An arginine reaching out from a helix is the landmark of this site on 5-formyltetrahydrofolate cyclo-ligase from Herbihabitans rhizosphaerae. A 94-residue minibinder faces it with a sheet, a helix and a loop. Every structure and binding outcome here comes from computer prediction, not measurement.

Target sequence: MRILTARRALSDEDRAREADAVERALLESNLVRTARTVCAYVPTRTEPGSPRLLETLAAQGIRVLLPVVVGAGPLDWAPFAGSDALQVGAAGMREPTTARLGPDAVATADLVLVPALAVDSSGVRLGRGAGHYDQTLPKVRPGVPLAALLRDSEFVEALPAERHDVPVTVVVTTKPAIVQVGPPATRPR

Starting binder: NEIRKRVEEAVEGENVEEEVVVHSPDDIRIFFDLPALIAYKVGKRVAKELKKRGKDVEVYADYEELEFKIRDEKDVDLVIELFKKILKEVRKEQ

Predicted complex (target, then binder):
């Protein structure tokens, strides 16, 4: 699977079009409409989505929290206060400059956006920060949507079952489409 | 295709994974996979040197990925030379 190669092949126009599609799908969805607090992340240039999503969520009065890497354990969290309040942290990732709330802050989320390179129909994910998210996501309240933003080709039949992750429950593709995933007992009817 | 081969040959032995995408003669992308902090430090210093020389090259460091957007094919060799020099310096600091 050569997901990074396919992501890199996109022009800036393609990336912007995909970001607009995913952002619109999320903003028009019940996932966002019913959320007061969203734990998100800052998308990289080649990831689906853009930092503009964060600005738009905040403009709608949603409390946006962003991850902060502190060692090898669960992610810390801090409020997003605009793109000009981001800095590059010790782990080389963009982080908010606002006060850190602690790893348990994710328990306040009504929606969690999880970075992924690929997700399968059972919600198993592959991608950056997977170990940090495996330690973080158990703190999320039951029933809170865990959503991955993907290109269509990154939503696959099966991923290797060689690790235990907290599966995501929703996939948002750049088509766009919003798809519930996971074991049949956990999907809405 | 010729640009991909030049870049591949130029970074041979530098222990880096690279990828070249040519969208057009004035939009050439070179990606390097590097540890995130190294990508950030190298990208920042290379961008500073390119700005000093008046080169129209965009530099993006995002997590474990360093991207150069090159608008003039003639600048490819300069970008690679700066990248290699600065990568060596940053690695010595680690």
């Amino acid at each position: 699977m050569r997901i990074l190669t396919a992501r890199r092949a996109l022009s800036d126009e393609d990336r912007a079009r995909e970001a607009d599609a995913v952002e619109r799908a999320l903003l028009e969805s019940n996932l966002v409409r019913t959320a007061r607090t969203v734990c998100a992340y800052v998308p990289t240039r080649t990831e689906p989505g853009s930092p503009r999503l964060l600005e738009t969520l905040a403009a709608q009065g949603i409390r946006v929290l962003l991850p902060v890497v502190v060692g090898a354990g669960p992610l810390d969290w801090a409020p997003f206060a605009g793109s000009d309040a981001l800095q590059v942290g010790a782990a080389g990732m963009r982080e908010p400059t606002t006060a850190r709330l602690g790893p348990d802050a994710v328990a306040t989320a009504d929606l969690v956006l999880v970075p992924a390179l690929a997700v399968d129909s059972s919600g198993v994910r592959l991608g950056r920060g997977a170990g940090h998210y495996d330690q973080t996501l158990p703190k999320v309240r039951p029933g809170v949507p865990l959503a991955a933003l993907l290109r269509d080709s990154e939503f696959v039949e099966a991923l290797p079952a060689e690790r235990h992750d907290v599966p995501v429950t929703v996939v948002v593709t750049t088509k766009p489409a919003i798809v519930q995933v996971g074991p049949p007992a956990t999907r809405p009817r | 295709n010729e640009i991909r081969k030049r870049v591949e040959e130029a970074v041979e032995g530098e222990n880096v994974e690279e990828e070249v995408v040519v969208h057009s003669p004035d939009d050439i992308r070179i990606f390097f996979d590097l540890p995130a902090l190294i990508a950030y430090k190298v990208g920042k210093r290379v961008a500073k040197e390119l700005k000093k020389r008046g080169k129209d090259v965009e530099v993006y460091a995002d997590y474990e990925e360093l991207e150069f957007k090159i608008r003039d094919e003639k600048d490819v060799d300069l970008v690679i030379e700066l990248f290699k020099k600065i990568l060596k310096e940053v690695r010595k600091e680690q």

That arginine is the target's Arg8. All mutations are in the binder and are made on the running best, initially the starting sequence. They carry forward only when the design is predicted to be better.

## Design 1: His23Phe/Leu37Glu

Problem: Binder His23, on the first strand, rests against target Ser11, while helical Leu37 grazes target Ala90 and Gly92. Explain whether His23Phe/Leu37Glu gains or loses predicted affinity.

Solution: It loses predicted affinity. Neither new residue holds a steady contact, the binder shifts, and its Glu19 lets go of target Thr5 and Arg8. Either mutation could be responsible.

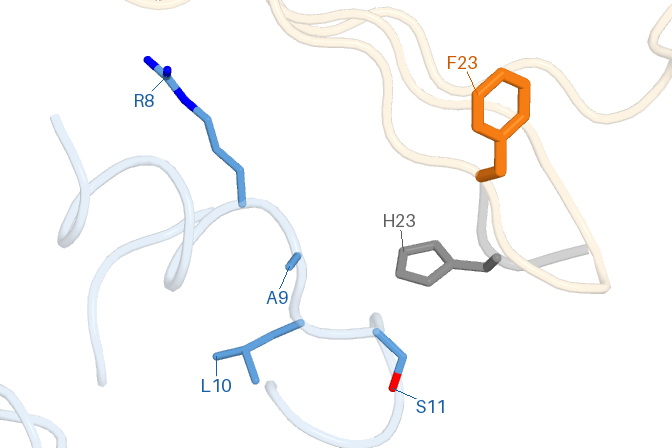
His23Phe near target Ala9 and Ser11, with the old side chain gray, the new one orange and target residues blue. In every panel, a dashed line is a polar contact in that particular model; some don't hold up in repeat predictions, and the text doesn't count them.

## Design 2: Val21Phe

Problem: Val21, on the binder's first strand, lies against target Arg8 and Ala9. Tell me whether Val21Phe leaves modelled binding better or worse.

Solution: Neither; modelled binding looks about equal. The ring also reaches target Thr5, but binder His23 trades target Ser11 for Ala9. The extra bulk seems merely to rearrange contacts.

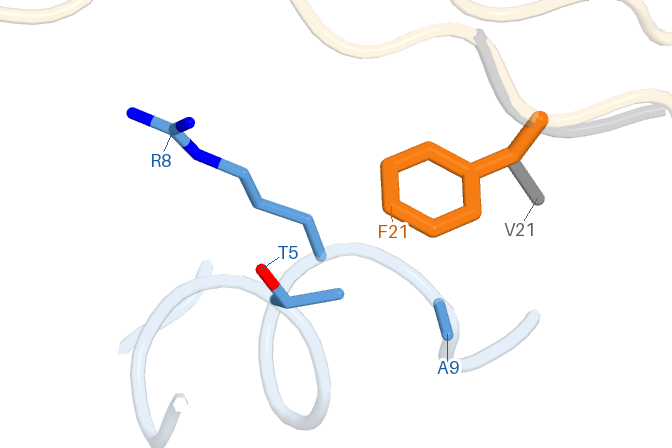
Val21Phe with target Thr5, Arg8 and Ala9.

## Design 3: Glu19Asp/Glu67Asp

Problem: On the first strand, binder Glu19 hydrogen-bonds to target Thr5 and pairs with Arg8. On the fourth, Glu67 pairs with target Arg15 and Arg45. Is Glu19Asp/Glu67Asp expected to keep, gain or lose binding?

Solution: It is likely to lose binding. Asp19 keeps target Arg8 but drops Thr5, and Asp67 forms no salt bridge. Charge is conserved, so shorter reach at one or both positions probably explains the loss.

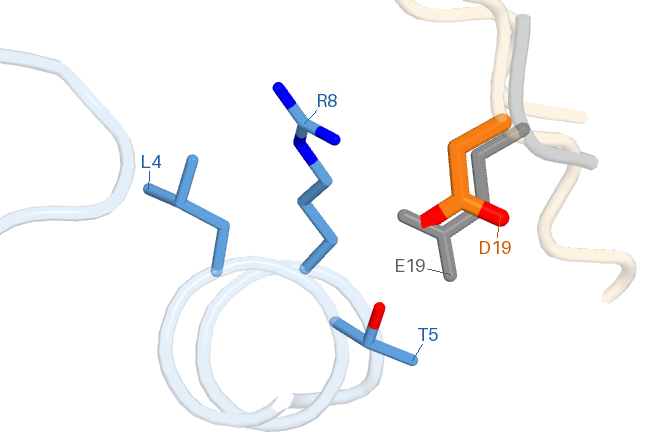
Glu19Asp with target Thr5 and Arg8.

## Design 4: Tyr63Phe

Problem: Tyr63, in a binder loop, leans on target Met93 and Arg128. Is Tyr63Phe likely to hurt the interaction?

Solution: No, the predicted interaction stays about the same. Phenylalanine keeps the same partners, suggesting that the hydroxyl adds little.

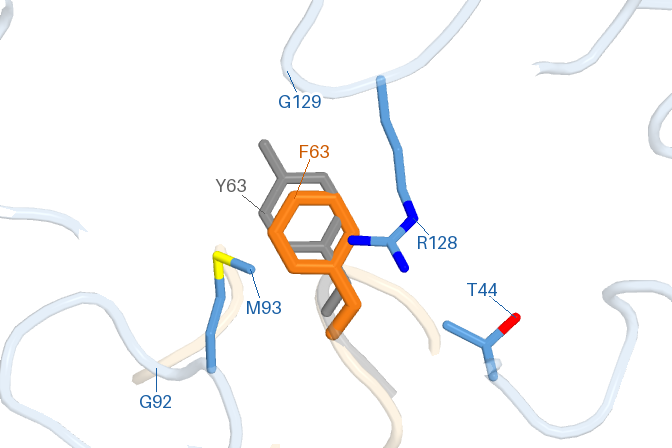
Tyr63Phe with target Met93 and Arg128.

## Design 5: Arg29Ser

Problem: Arg29, on the binder's second strand, forms a salt bridge with target Asp12 but sits near the like charges of Arg15 and Arg45. Does Arg29Ser raise predicted affinity?

Solution: No, predicted affinity is essentially unchanged. Serine makes no lasting contact. Attraction and repulsion disappear together and may roughly cancel.

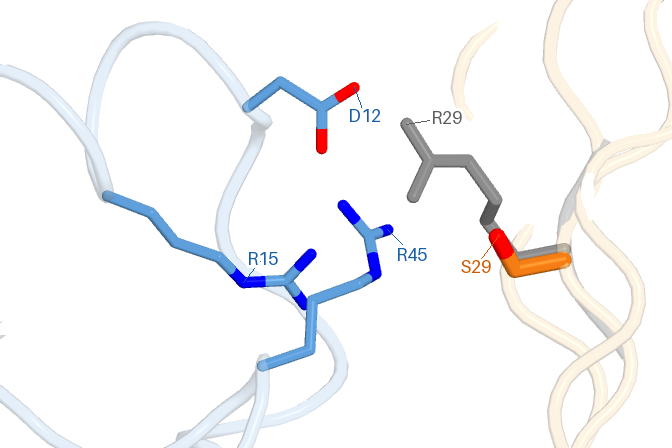
Arg29Ser with target Asp12, Arg15 and Arg45.

## Design 6: Tyr63Val

Problem: The binder's Tyr63 still lies against target Met93 and Arg128. Characterise the modelled outcome of Tyr63Val.

Solution: Modelled binding is about unchanged. Valine touches target Thr44 and Met93, and binder Glu64 now pairs with target Arg128. The aromatic ring appears dispensable.

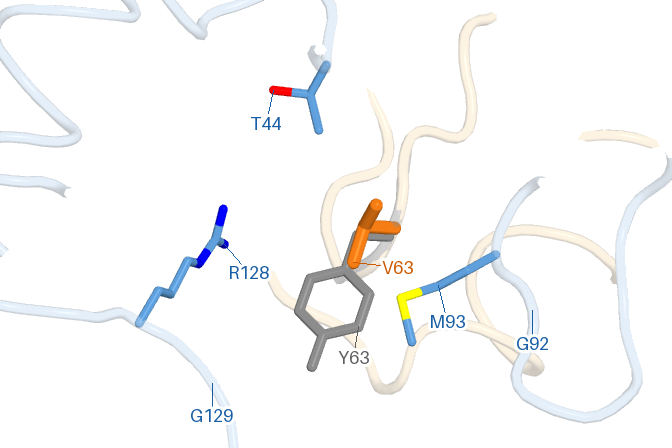
Tyr63Val with target Thr44, Met93 and Arg128.

## Design 7: Glu19Gln/Ala36Pro

Problem: Binder Glu19 engages target Thr5 and Arg8, and Ala36, in the second helix, touches target Gly92. Explain whether Glu19Gln/Ala36Pro gains or loses predicted affinity.

Solution: It gains predicted affinity and becomes the running best. Gln19 gives up the salt bridge but hydrogen-bonds to the backbone of target Thr5 and lies against Thr5 and Arg8. Pro36 covers target Ala91 as well as Gly92. A closer fit at either spot could explain the gain, and neither mutation can be credited alone.

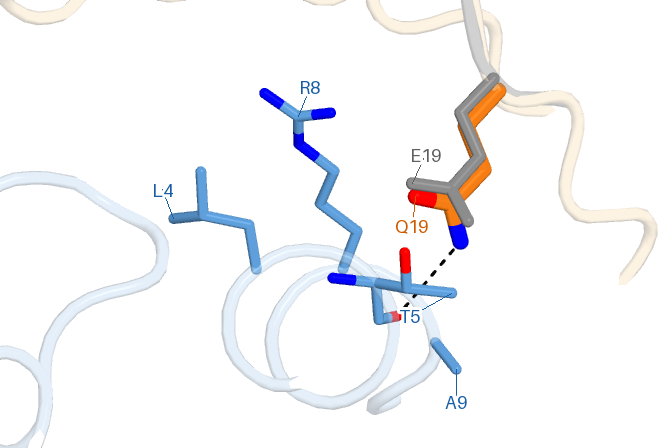
Glu19Gln with target Thr5 and Arg8.

## Design 8: Tyr63Gly

Problem: Tyr63Gly removes the binder side chain that meets target Met93 and Arg128. Tell me whether modelled binding is better or worse.

Solution: Modelled binding is better, and this becomes the running best. Glycine only brushes target Thr44 and Met93, while binder Pro36 now reaches Met93. Since phenylalanine and valine changed little, the benefit may come from glycine's backbone freedom or the room it leaves.

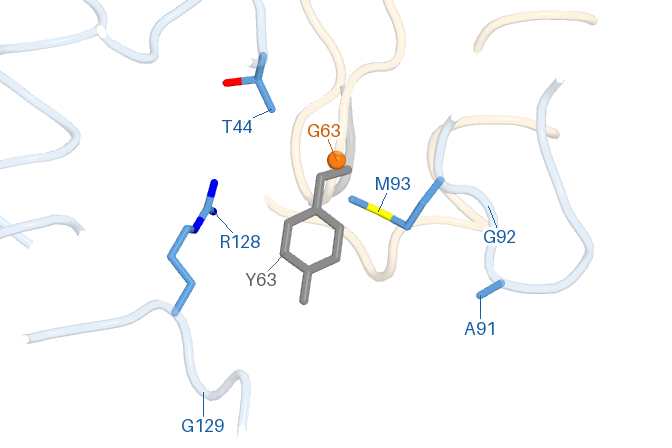
Tyr63Gly with target Thr44, Met93 and Arg128.

## Design 9: His23Asn

Problem: Binder His23 rests on target Ser11. Is His23Asn expected to keep, gain or lose binding?

Solution: It is likely to lose binding. Asparagine leaves target Ser11 and only skims Ala9. Phenylalanine also missed Ser11, so histidine's particular shape and polarity may suit this spot.

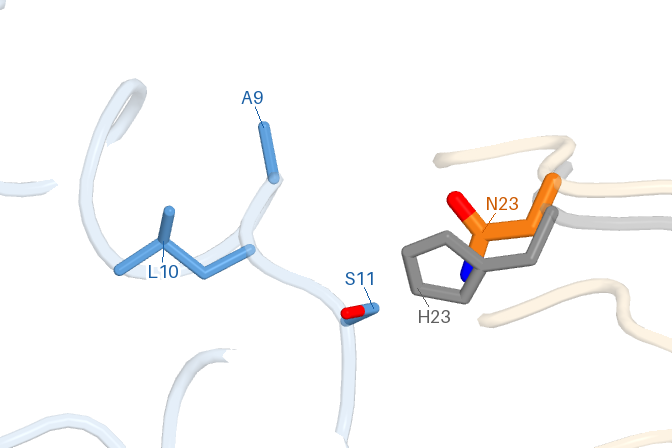
His23Asn with target Ala9 and Ser11.

## Design 10: Arg29Lys

Problem: Binder Arg29 pairs with target Asp12, close to Arg15 and Arg45. Is Arg29Lys likely to hurt the interaction?

Solution: Yes, it is predicted to hurt. Lysine keeps the same attraction and repulsion, and binder Glu67 now sits near the like-charged target Asp12. Given that serine was tolerated earlier, the contacts offer no clear explanation.

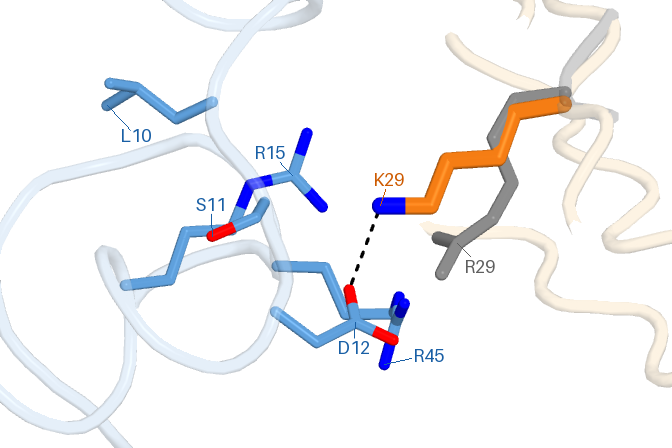
Arg29Lys with target Asp12, Arg15 and Arg45.

## Design 11: Tyr60Arg/Glu64Ala

Problem: Tyr60, on the binder's third strand, lies against target Arg45, and loop residue Glu64 pairs with target Arg128. Does Tyr60Arg/Glu64Ala raise predicted affinity?

Solution: No, it sharply reduces predicted affinity. Arg60 still touches target Arg45 but sets positive charge against positive charge, and Ala64 loses the salt bridge. Both changes plausibly clash with what this basic surface needs, though their shares are unknown.

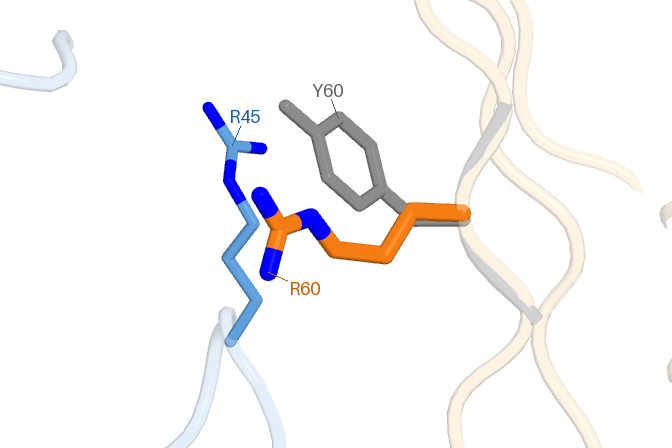
Tyr60Arg with target Arg45.

## Design 12: Val21Trp

Problem: Binder Val21 now touches target Ala9. Characterise the modelled outcome of Val21Trp.

Solution: Modelled binding is severely impaired. Tryptophan spreads over target Thr5, Arg8 and Ala9, but binder Gln19 swaps its backbone hydrogen bond for side-chain ones, and His23 leaves target Ser11. Phenylalanine was tolerated earlier, so this larger ring may crowd its new neighbours too much.

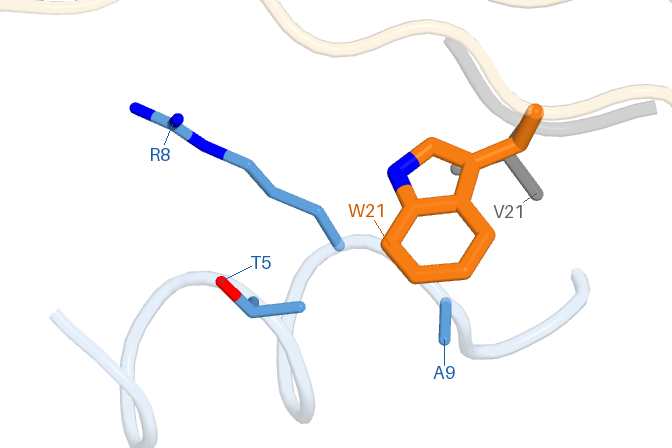
Val21Trp with target Thr5, Arg8 and Ala9.

## Design 13: Gln19Arg

Problem: Binder Gln19 hydrogen-bonds to the backbone of target Thr5 and lies against Arg8. Explain whether Gln19Arg gains or loses predicted affinity.

Solution: It loses a great deal of predicted affinity. Arginine still touches target Thr5 and Arg8, but the hydrogen bond is gone. That loss, and a positive charge beside Arg8, are likely causes.

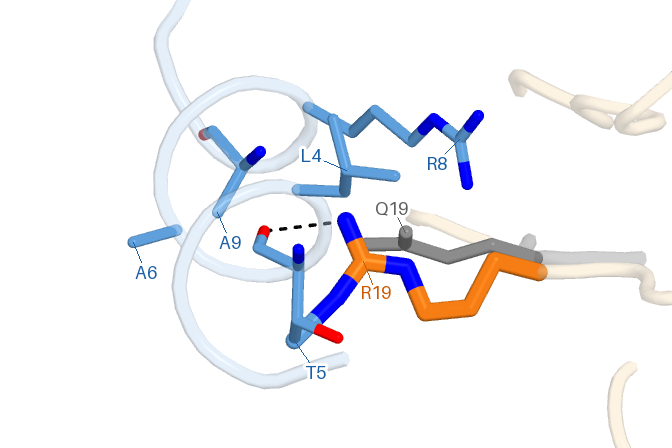
Gln19Arg with target Thr5 and Arg8.

## Design 14: Gln19Met

Problem: Gln19Met replaces the binder's amide beside target Thr5 and Arg8 with a nonpolar chain of similar length. Tell me whether modelled binding is better or worse.

Solution: Modelled binding is far worse. Methionine finds no stable contact, and binder Val21, His23 and Arg29 lose target Ala9, Ser11 and Asp12, respectively. The polar tip at position 19 seems to help hold this edge of the sheet in place.

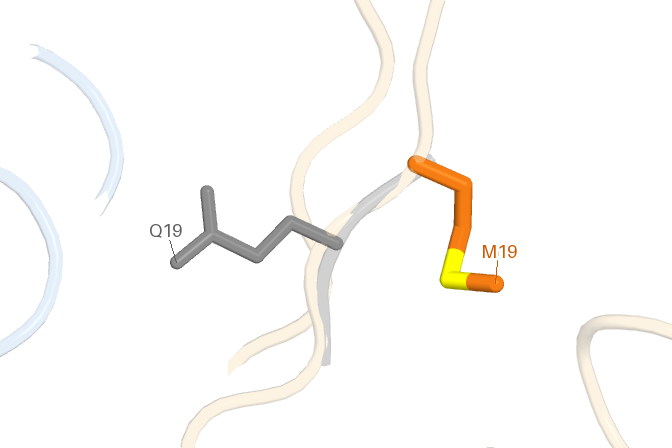
Gln19Met, with the old binder laid onto the new pose and no target residue close enough to draw.

## Design 15: Asp33Glu

Problem: Asp33, on the binder's second strand, forms salt bridges with target Arg8 and Arg128. Is Asp33Glu expected to keep, gain or lose binding?

Solution: It is likely to gain binding and becomes the running best. Glu33 pairs only with target Arg8, while binder Glu65 picks up target Arg128 and binder Glu67 regains target Arg15. The longer side chain may let the acids share out the arginines more comfortably.

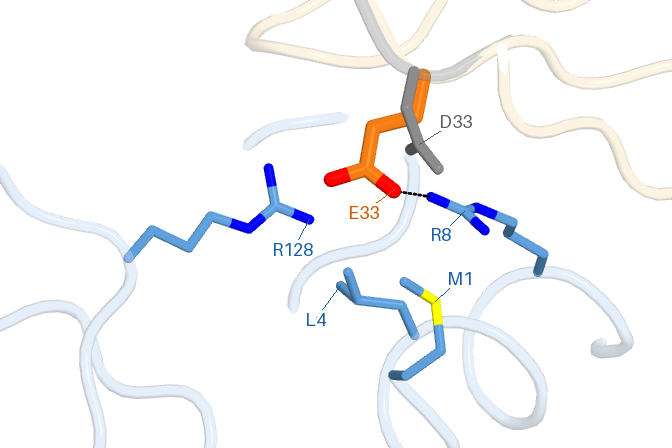
Asp33Glu with target Arg8 and Arg128.

## Design 16: Val21Phe/Ile38Val

Problem: Binder Val21 touches target Ala9, while Ile38, in the second helix, has no steady target contact. Is Val21Phe/Ile38Val likely to hurt the interaction?

Solution: Yes, it is predicted to hurt. Phe21 covers target Thr5, Arg8 and Ala9, and Val38 stays clear of the target. Binder Gln19 loses its backbone hydrogen bond, as with tryptophan, and Pro36 leaves target Gly92. The ring may suit Gln19 less than it did Glu19, but Ile38Val could also be responsible.

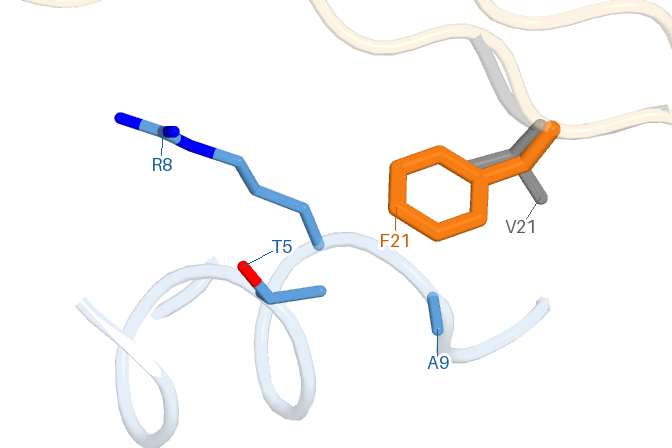
Val21Phe with target Thr5, Arg8 and Ala9.

## What the target wants

The overall best is design 15, carrying Glu19Gln/Asp33Glu/Ala36Pro/Tyr63Gly. It is predicted to bind far better than the start, with a confidently modelled interface.

Final binder: NEIRKRVEEAVEGENVEEQVVVHSPDDIRIFFELPPLIAYKVGKRVAKELKKRGKDVEVYADGEELEFKIRDEKDVDLVIELFKKILKEVRKEQ

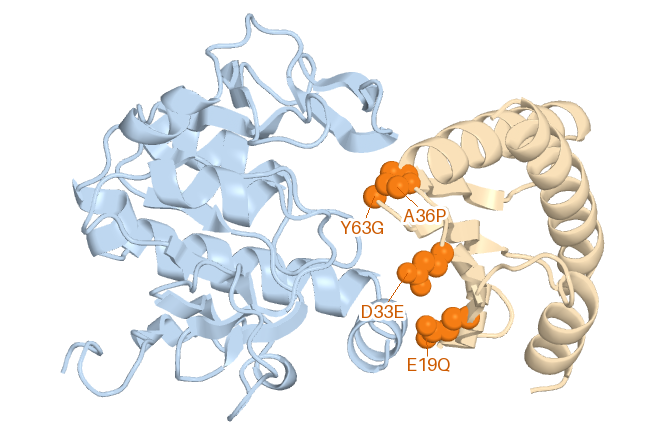
The final complex, with the target pale blue, the binder pale orange and side chains that differ from the start as orange spheres.

The predictions favor acids that can reach the target's arginines. Binder Glu33 and Glu65 meet target Arg8, Glu64 and Glu65 meet Arg128, Glu67 meets Arg15 and Arg45, and Asp62 meets Arg94. Binder Phe31 and Tyr60 lay aromatic rings against target Arg8 and Arg45, respectively, although neither was tested alone.

Along the target's helix, the models favor a binder with hydrogen-bonding glutamine at 19, compact valine at 21 and histidine at 23. Binder Pro36, Leu37 and Tyr40 cover the target stretch from Val88 to Met93, and glycine does best at loop position 63.

The predictions argue against arginine or methionine at 19, tryptophan at 21, asparagine at 23 and lysine at 29. Paired mutations also suggest avoiding shorter or missing acids and added positive charge beside the target's arginines.